Researcher: The target is the molybdopterin synthase sulfur carrier subunit from Planctomycetota.

Target sequence: MGRVADEGIMLQVKLFAQARQLAGSTQIELPWSDGQNVSRLKTELGQRCPALVPLIPSLLVAINNVYAANEAEIRCSDEVACFPPVSGG

Starting nanobody, numbered sequentially along the chain: EVQLQASGGGLVQAGGSLRLSCAASGSGISPDLWAWYRQSPGKERELVAKSVGGTTTYADSVKGRFTISNDAAKNTVDLQMNSLKPEDTAVYYCNAEVIIRYGGRVDIYDVWGQGTQVTVSS

The predicted pose of the binder on its target:
Amino acid sequence: MGRVADEGIMLQVKLFAQARQLAGSTQIELPWSDGQNVSRLKTELGQRCPALVPLIPSLLVAINNVYAANEAEIRCSDEVACFPPVSGG
Amino acid sequence: EVQLQASGGGLVQAGGSLRLSCAASGSGISPDLWAWYRQSPGKERELVAKSVGGTTTYADSVKGRFTISNDAAKNTVDLQMNSLKPEDTAVYYCNAEVIIRYGGRVDIYDVWGQGTQVTVSS
Repeated sequence: MGRVADEGIMLQVKLFAQARQLAGSTQIELPWSDGQNVSRLKTELGQRCPALVPLIPSLLVAINNVYAANEAEIRCSDEVACFPPVSGG
Repeated sequence: EVQLQASGGGLVQAGGSLRLSCAASGSGISPDLWAWYRQSPGKERELVAKSVGGTTTYADSVKGRFTISNDAAKNTVDLQMNSLKPEDTAVYYCNAEVIIRYGGRVDIYDVWGQGTQVTVSS
């Protein structure tokens, strides 16, 4: 959280490696609401940045430096990072 | 603890070549992504070249003239810049991402080098 959000609470989503390349940015801001999870985050990423859509099925998500499953809850204060699997696979 | 040190900038005439090199200190790291960015006065910093998993990507303005290459053994990335034009004049920055994955955890480092000036005279 680093700035005032015009439409409520904003979640900063950091993008690394191929995700950063496809998005053309190191991070994306997404609206946060109670009940946010990794699955919904991935859907919203694809809507905000269509270039990421081909990567989303394999996209890995870490919450506070811990890998997170699609059902994992995302709280408004969490640090969220997205990146692809290890290259060469 | 990880630092990037870039070198190779300078003044060159249009049509000339320069080779930028960037080395990561603290041997034993292996970045998942290497990139070169540049910034001209009054403009936003732009991606010049990127290497991710052996796949290279270039800005349209430099395709066919610039080549990014990395050497995992030396922990370096180079940018060979040929057929230089005055519009290539900028401060060039190297960037690396290191993603350390172990168990159920991940540590992510985004590291930037100091800029190096490239000036192309007509």

Modeller: All structures and binding changes here come from computational prediction, not measurement.

Researcher: Should I prioritize L33I+T57N when choosing binders to make?

Modeller: Yes, predicted binding rises. In the nanobody's CDR1, Leu33 lies against target Ala17 and Arg20, whereas Ile33 keeps only Ala17. In CDR2, Asn57 hydrogen-bonds to target Gln21, as threonine does. Binder Arg101 gains contact with target Phe83, but Tyr37, Lys50 and Val52 of the binder lose contacts, so the gain has no clear explanation. This candidate becomes the reference.

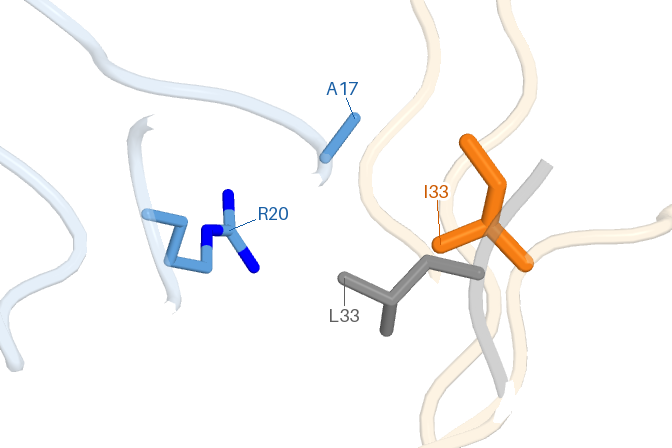
L33I beside target Ala17 and Arg20, with the old side chain gray, the new one orange and target residues blue. Dashes in these pictures mark polar contacts in a single prediction; the text follows the consensus of the predictions, so the two can differ.

Researcher: Does V106N+D110E lose affinity for the target?

Modeller: Yes, predicted affinity drops sharply, and no reliable complex emerges. Both positions are in CDR3. Val106 pairs its backbone with target Asn65 and nestles against Tyr67 and Phe83, aromatic surroundings that may disfavor polar asparagine. Asp110 touches target Phe16 and forms a salt bridge with Arg20, which the longer glutamate might misalign. Either mutation could be responsible.

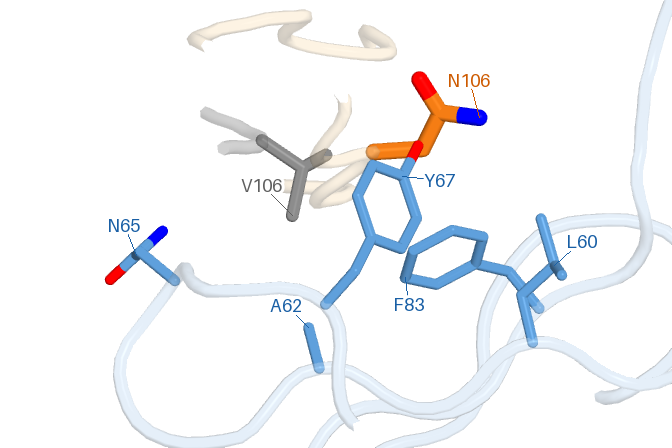
V106N overlaid on the reference pose, near target Asn65, Tyr67 and Phe83.

Researcher: Determine whether binding rises after R105F.

Modeller: No, it falls steeply in the prediction. Arg105 in CDR3 only grazes target Asn65, Val66 and Tyr67, and the variant has no dependable placement. Such light contacts don't explain so large a loss, though arginine's charge or its effect on loop shape may matter.

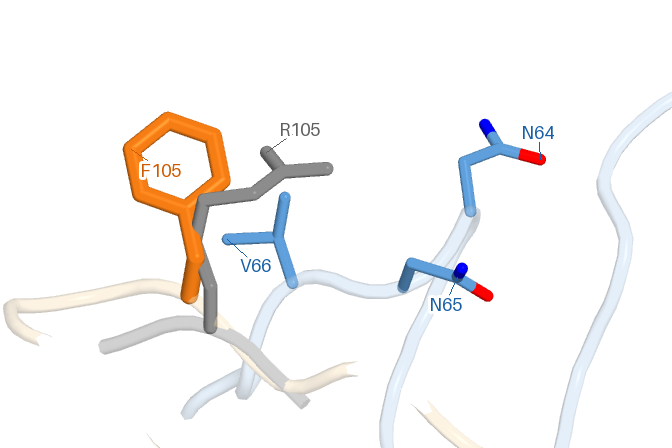
R105F beside target Asn64, Asn65 and Val66.

Researcher: Does N57T+D110E do anything to binding?

Modeller: Yes, it greatly weakens modelled binding, leaving the docking uncertain. Threonine at 57 can hydrogen-bond to target Gln21, as it does in the starting design. That casts some suspicion on D110E and the salt bridge to target Arg20, without isolating it.

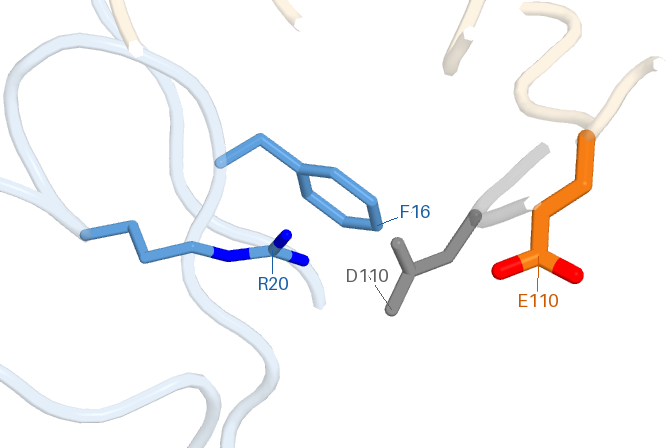
D110E beside target Phe16 and Arg20.

Researcher: Is E97R+R101N worth prioritizing?

Modeller: No, expected binding collapses, with no credible bound arrangement. Glu97 in CDR3 forms a salt bridge with target Arg20, hydrogen-bonds to the Ala17 backbone and rests against Phe16. Arginine there would plausibly turn attraction into repulsion. Further along CDR3, Arg101 reaches target Phe83, Val86 and the Pro84 backbone, which asparagine may be too short to do.

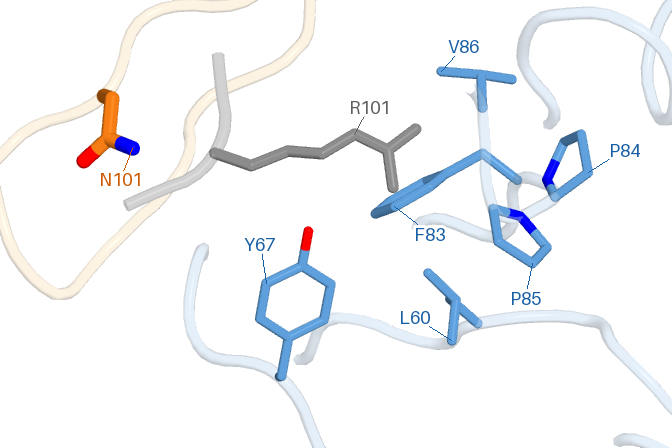
R101N overlaid on the reference pose, near target Phe83, Pro84 and Val86.

Researcher: Does I108N cost affinity?

Modeller: Yes, the predicted loss is large, and the nanobody finds no convincing position. Ile108 in CDR3 sits against target Phe16 and Phe83. Burying an amide there would cost its hydrogen bonds to water, so I infer that this patch needs a hydrophobic partner.

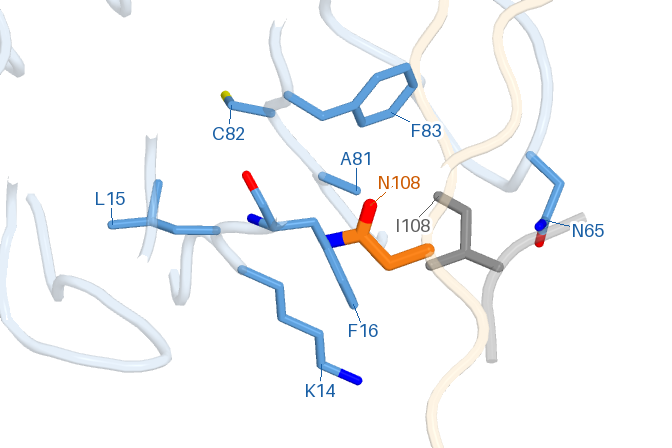
I108N overlaid on the reference pose, near target Phe16 and Phe83.

Researcher: Tell me whether binding rises with K50E+R105F.

Modeller: No, computed binding falls heavily and the complex is unresolved. Lys50 in CDR2 sits near the like charge of target Arg20, so glutamate looks chemically reasonable. But R105F is very damaging alone, which hides whatever K50E contributes.

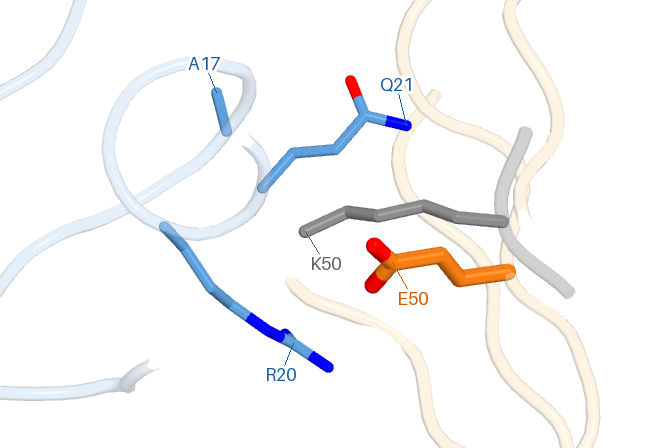
K50E beside target Ala17, Arg20 and Gln21.

Researcher: Does I33L+R101K have any effect?

Modeller: Yes, predicted binding is much weaker, with no trustworthy docking. Position 33, next to target Ala17, returns to its starting residue. Lysine at 101 keeps the charge but lacks arginine's flat guanidinium group, which may alter the contacts around target Phe83 and Pro84. I can't separate the two effects.

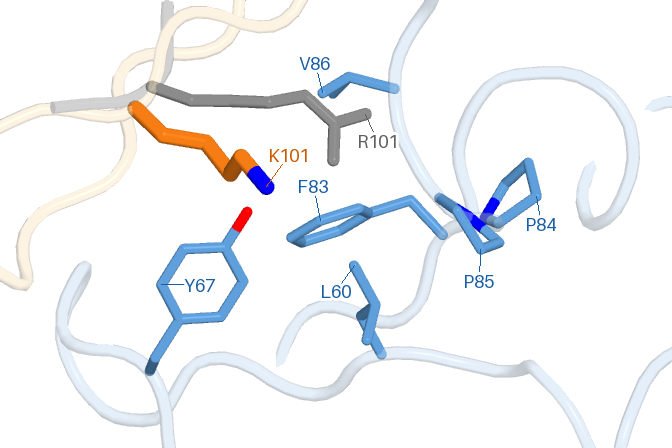
R101K beside target Phe83, Pro84 and Val86.

Researcher: Should D110G go on my list to make?

Modeller: No, modelled binding drops drastically, and the binding mode becomes uncertain. Glycine removes the side chain that meets target Phe16 and Arg20, and it may loosen the backbone. This mutation stands alone, so Asp110 itself matters, probably through its salt bridge.

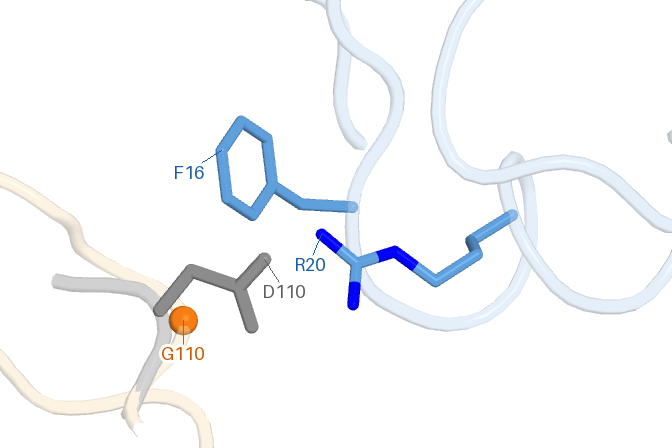
D110G overlaid on the reference pose, near target Phe16 and Arg20.

Researcher: Is affinity lost with D32S+E97T?

Modeller: Yes, expected affinity plunges, without a reliable complex. Asp32 in CDR1 merely brushes target Ser87, while Glu97 engages Phe16, Ala17 and Arg20. Short, neutral threonine cannot replace that salt bridge, but D32S may contribute too.

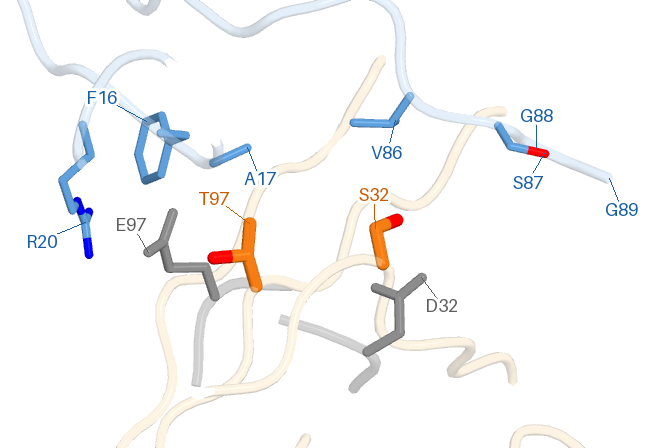
E97T and D32S, with target Phe16, Ala17, Arg20 and Ser87.

Researcher: Determine whether N95L+R105S raises binding.

Modeller: No, the prediction shows a severe fall and no settled placement. Asn95 in CDR3 lies at the edge of target Arg20, and leucine would offer that charge no polar partner. Serine shortens position 105 beside target Val66. Both original contacts are light and explain little.

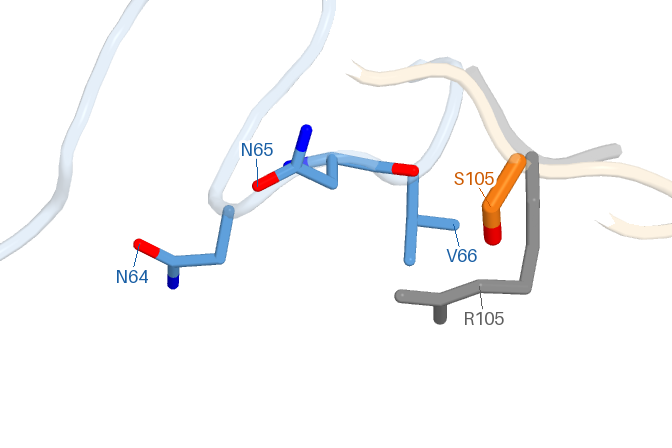
R105S overlaid on the reference pose, near target Asn64, Asn65 and Val66.

Researcher: Does D32T change binding at all?

Modeller: Yes, it weakens predicted binding greatly, leaving no dependable complex. The faint contact between binder Asp32 and target Ser87 doesn't account for that. Aspartate may help shape CDR1, and the result cautions against blaming E97T alone for the earlier loss.

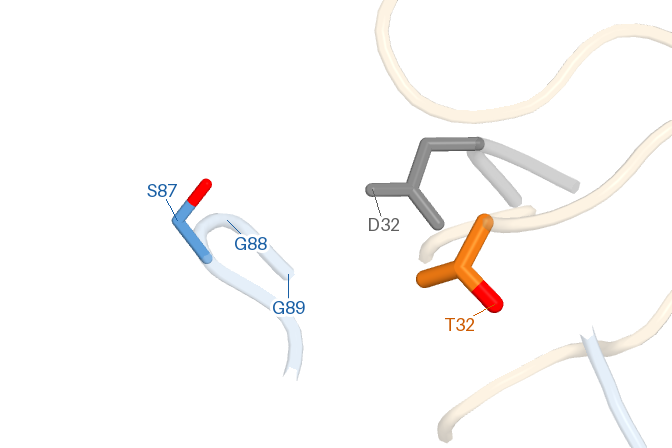
D32T overlaid on the reference pose, near target Ser87, Gly88 and Gly89.

Researcher: Would you prioritize R105K+I108V?

Modeller: No, computed binding falls a long way, and the docking is doubtful. Both mutations are conservative, but valine has one carbon fewer to fill the space against target Phe16 and Phe83. Lysine may also be an imperfect substitute beside target Val66.

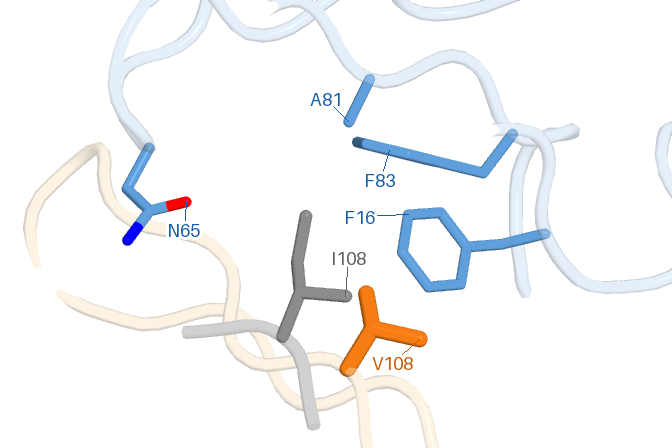
I108V beside target Phe16 and Phe83.

Researcher: Does the R105K+V106I candidate lose affinity?

Modeller: Yes, heavily in the model, with no convincing arrangement. Isoleucine's extra bulk could disturb the backbone pairing between binder Val106 and target Asn65. However, R105K appears in both this candidate and the previous one, and could explain both losses.

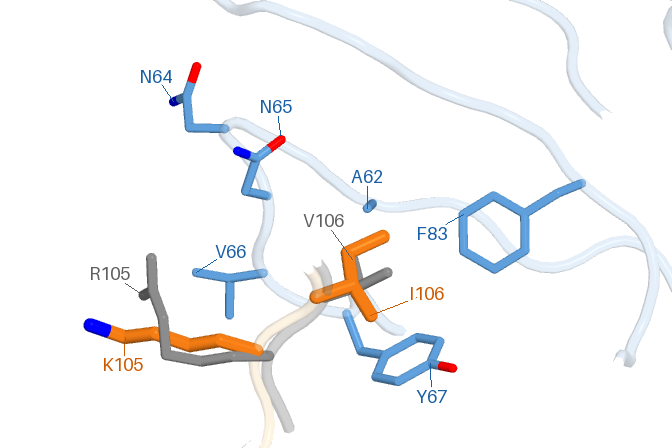
V106I and R105K, with target Asn65, Val66, Tyr67 and Phe83.

Researcher: Does binding go up after D32Q+G103D?

Modeller: No, predicted binding goes far down and the placement is unreliable. Binder position 32 again loses its aspartate near target Ser87. Gly103 in CDR3 skims target Tyr67, and adding a side chain might strain the loop. The contacts don't settle which matters.

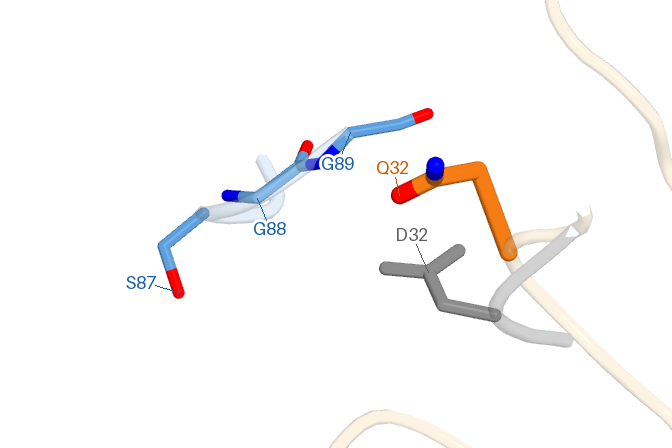
D32Q overlaid on the reference pose, near target Ser87, Gly88 and Gly89.

Researcher: Does R105H+D110E do anything to binding?

Modeller: Yes, expected binding is far weaker, with no credible complex. Histidine is shorter than arginine and mostly neutral beside target Val66, while glutamate lengthens the partner of target Arg20. Both positions are sensitive individually, so either could be the cause.

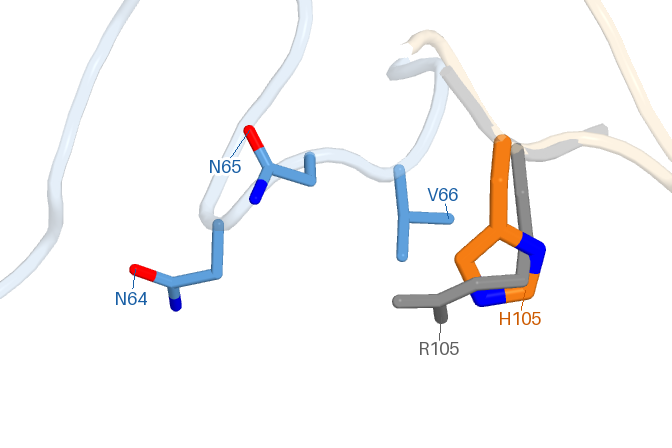
R105H beside target Asn64, Asn65 and Val66.

Researcher: Should I prioritize K50Y+R101E?

Modeller: Yes, predicted binding rises. Tyr50 removes the positive charge near target Arg20, hydrogen-bonds to the Ala17 backbone and lies against Ala17 and Gln21. Glu101 gives up arginine's contacts with target Phe83, Pro84 and Val86, and instead touches and hydrogen-bonds to Tyr67. Binder Val106 also loses contact with target Phe83. Relieved repulsion and the new bonds plausibly outweigh these losses, though neither mutation can take sole credit. This is the new reference.

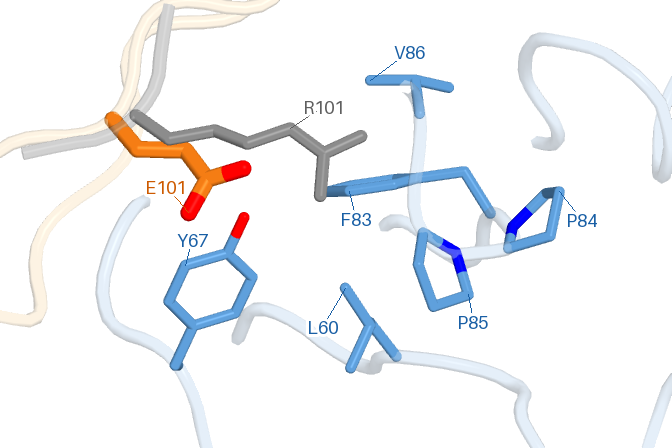
R101E beside target Tyr67, Phe83, Pro84 and Val86.

Researcher: Does Y50G lose affinity for the target?

Modeller: No, it gains predicted affinity. Glycine surrenders tyrosine's contacts with target Ala17 and hardly reaches Gln21. However, the backbones of binder Trp34 and Ser51 now hydrogen-bond to Gln21, and framework Leu47 meets target Gly24. Removing the ring seems to let the target's helix settle closer, still without lysine's repulsion. The mutation is carried forward.

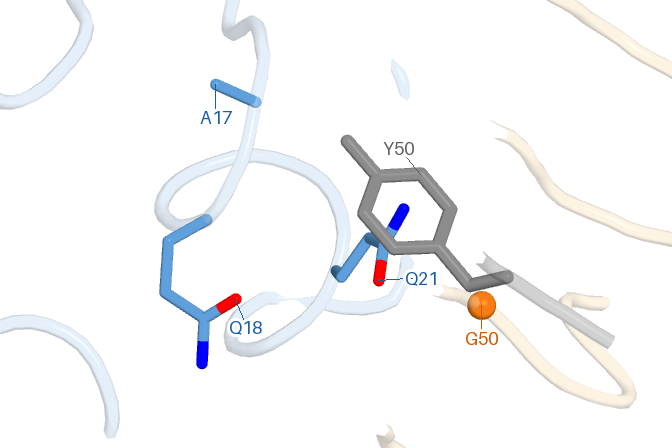
Y50G beside target Ala17, Gln18 and Gln21.

Researcher: Which design is best overall?

Modeller: That last candidate, which carries L33I+K50G+T57N+R101E relative to the start. Its predicted binding is far better, and its interface is modelled with confidence.

Final sequence: EVQLQASGGGLVQAGGSLRLSCAASGSGISPDIWAWYRQSPGKERELVAGSVGGTTNYADSVKGRFTISNDAAKNTVDLQMNSLKPEDTAVYYCNAEVIIEYGGRVDIYDVWGQGTQVTVSS

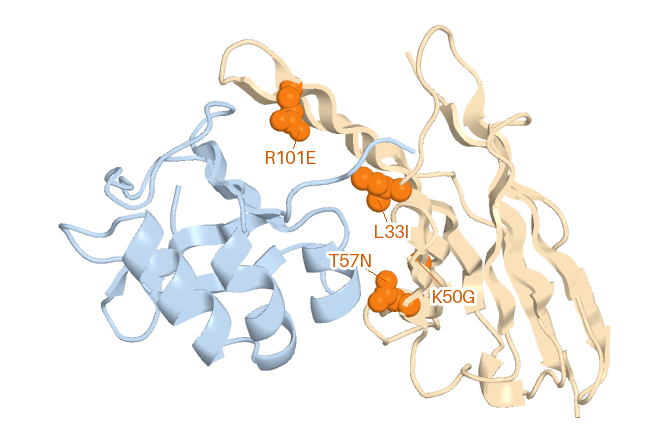
The final complex, with the target pale blue, the binder pale orange and side chains that differ from the start as orange spheres.

Researcher: What does this target want from a binder?

Modeller: The predictions favor acidic partners for target Arg20, supplied by Glu97 and Asp110, with polar Asn95 alongside. Target Phe16 and Phe83 suit hydrophobic side chains, supplied by Ile108 and, at Phe83, Ile99. Along the target's Asn65 to Tyr67 stretch, the binder pairs through the backbones of Gly104 and Val106, while Glu101 hydrogen-bonds to Tyr67.

At the target's helix, the predictions favor glycine at binder position 50, leaving room for Gln21, with Asn57 bonding to Gln18 and Gln21 and Ile33 against Ala17. They argue against a polar residue at 108, removing the acid at 110 and, less directly, positive charge near target Arg20. They also favor keeping binder Asp32 and Arg105: their contacts look minor, yet every candidate that replaces either fares much worse.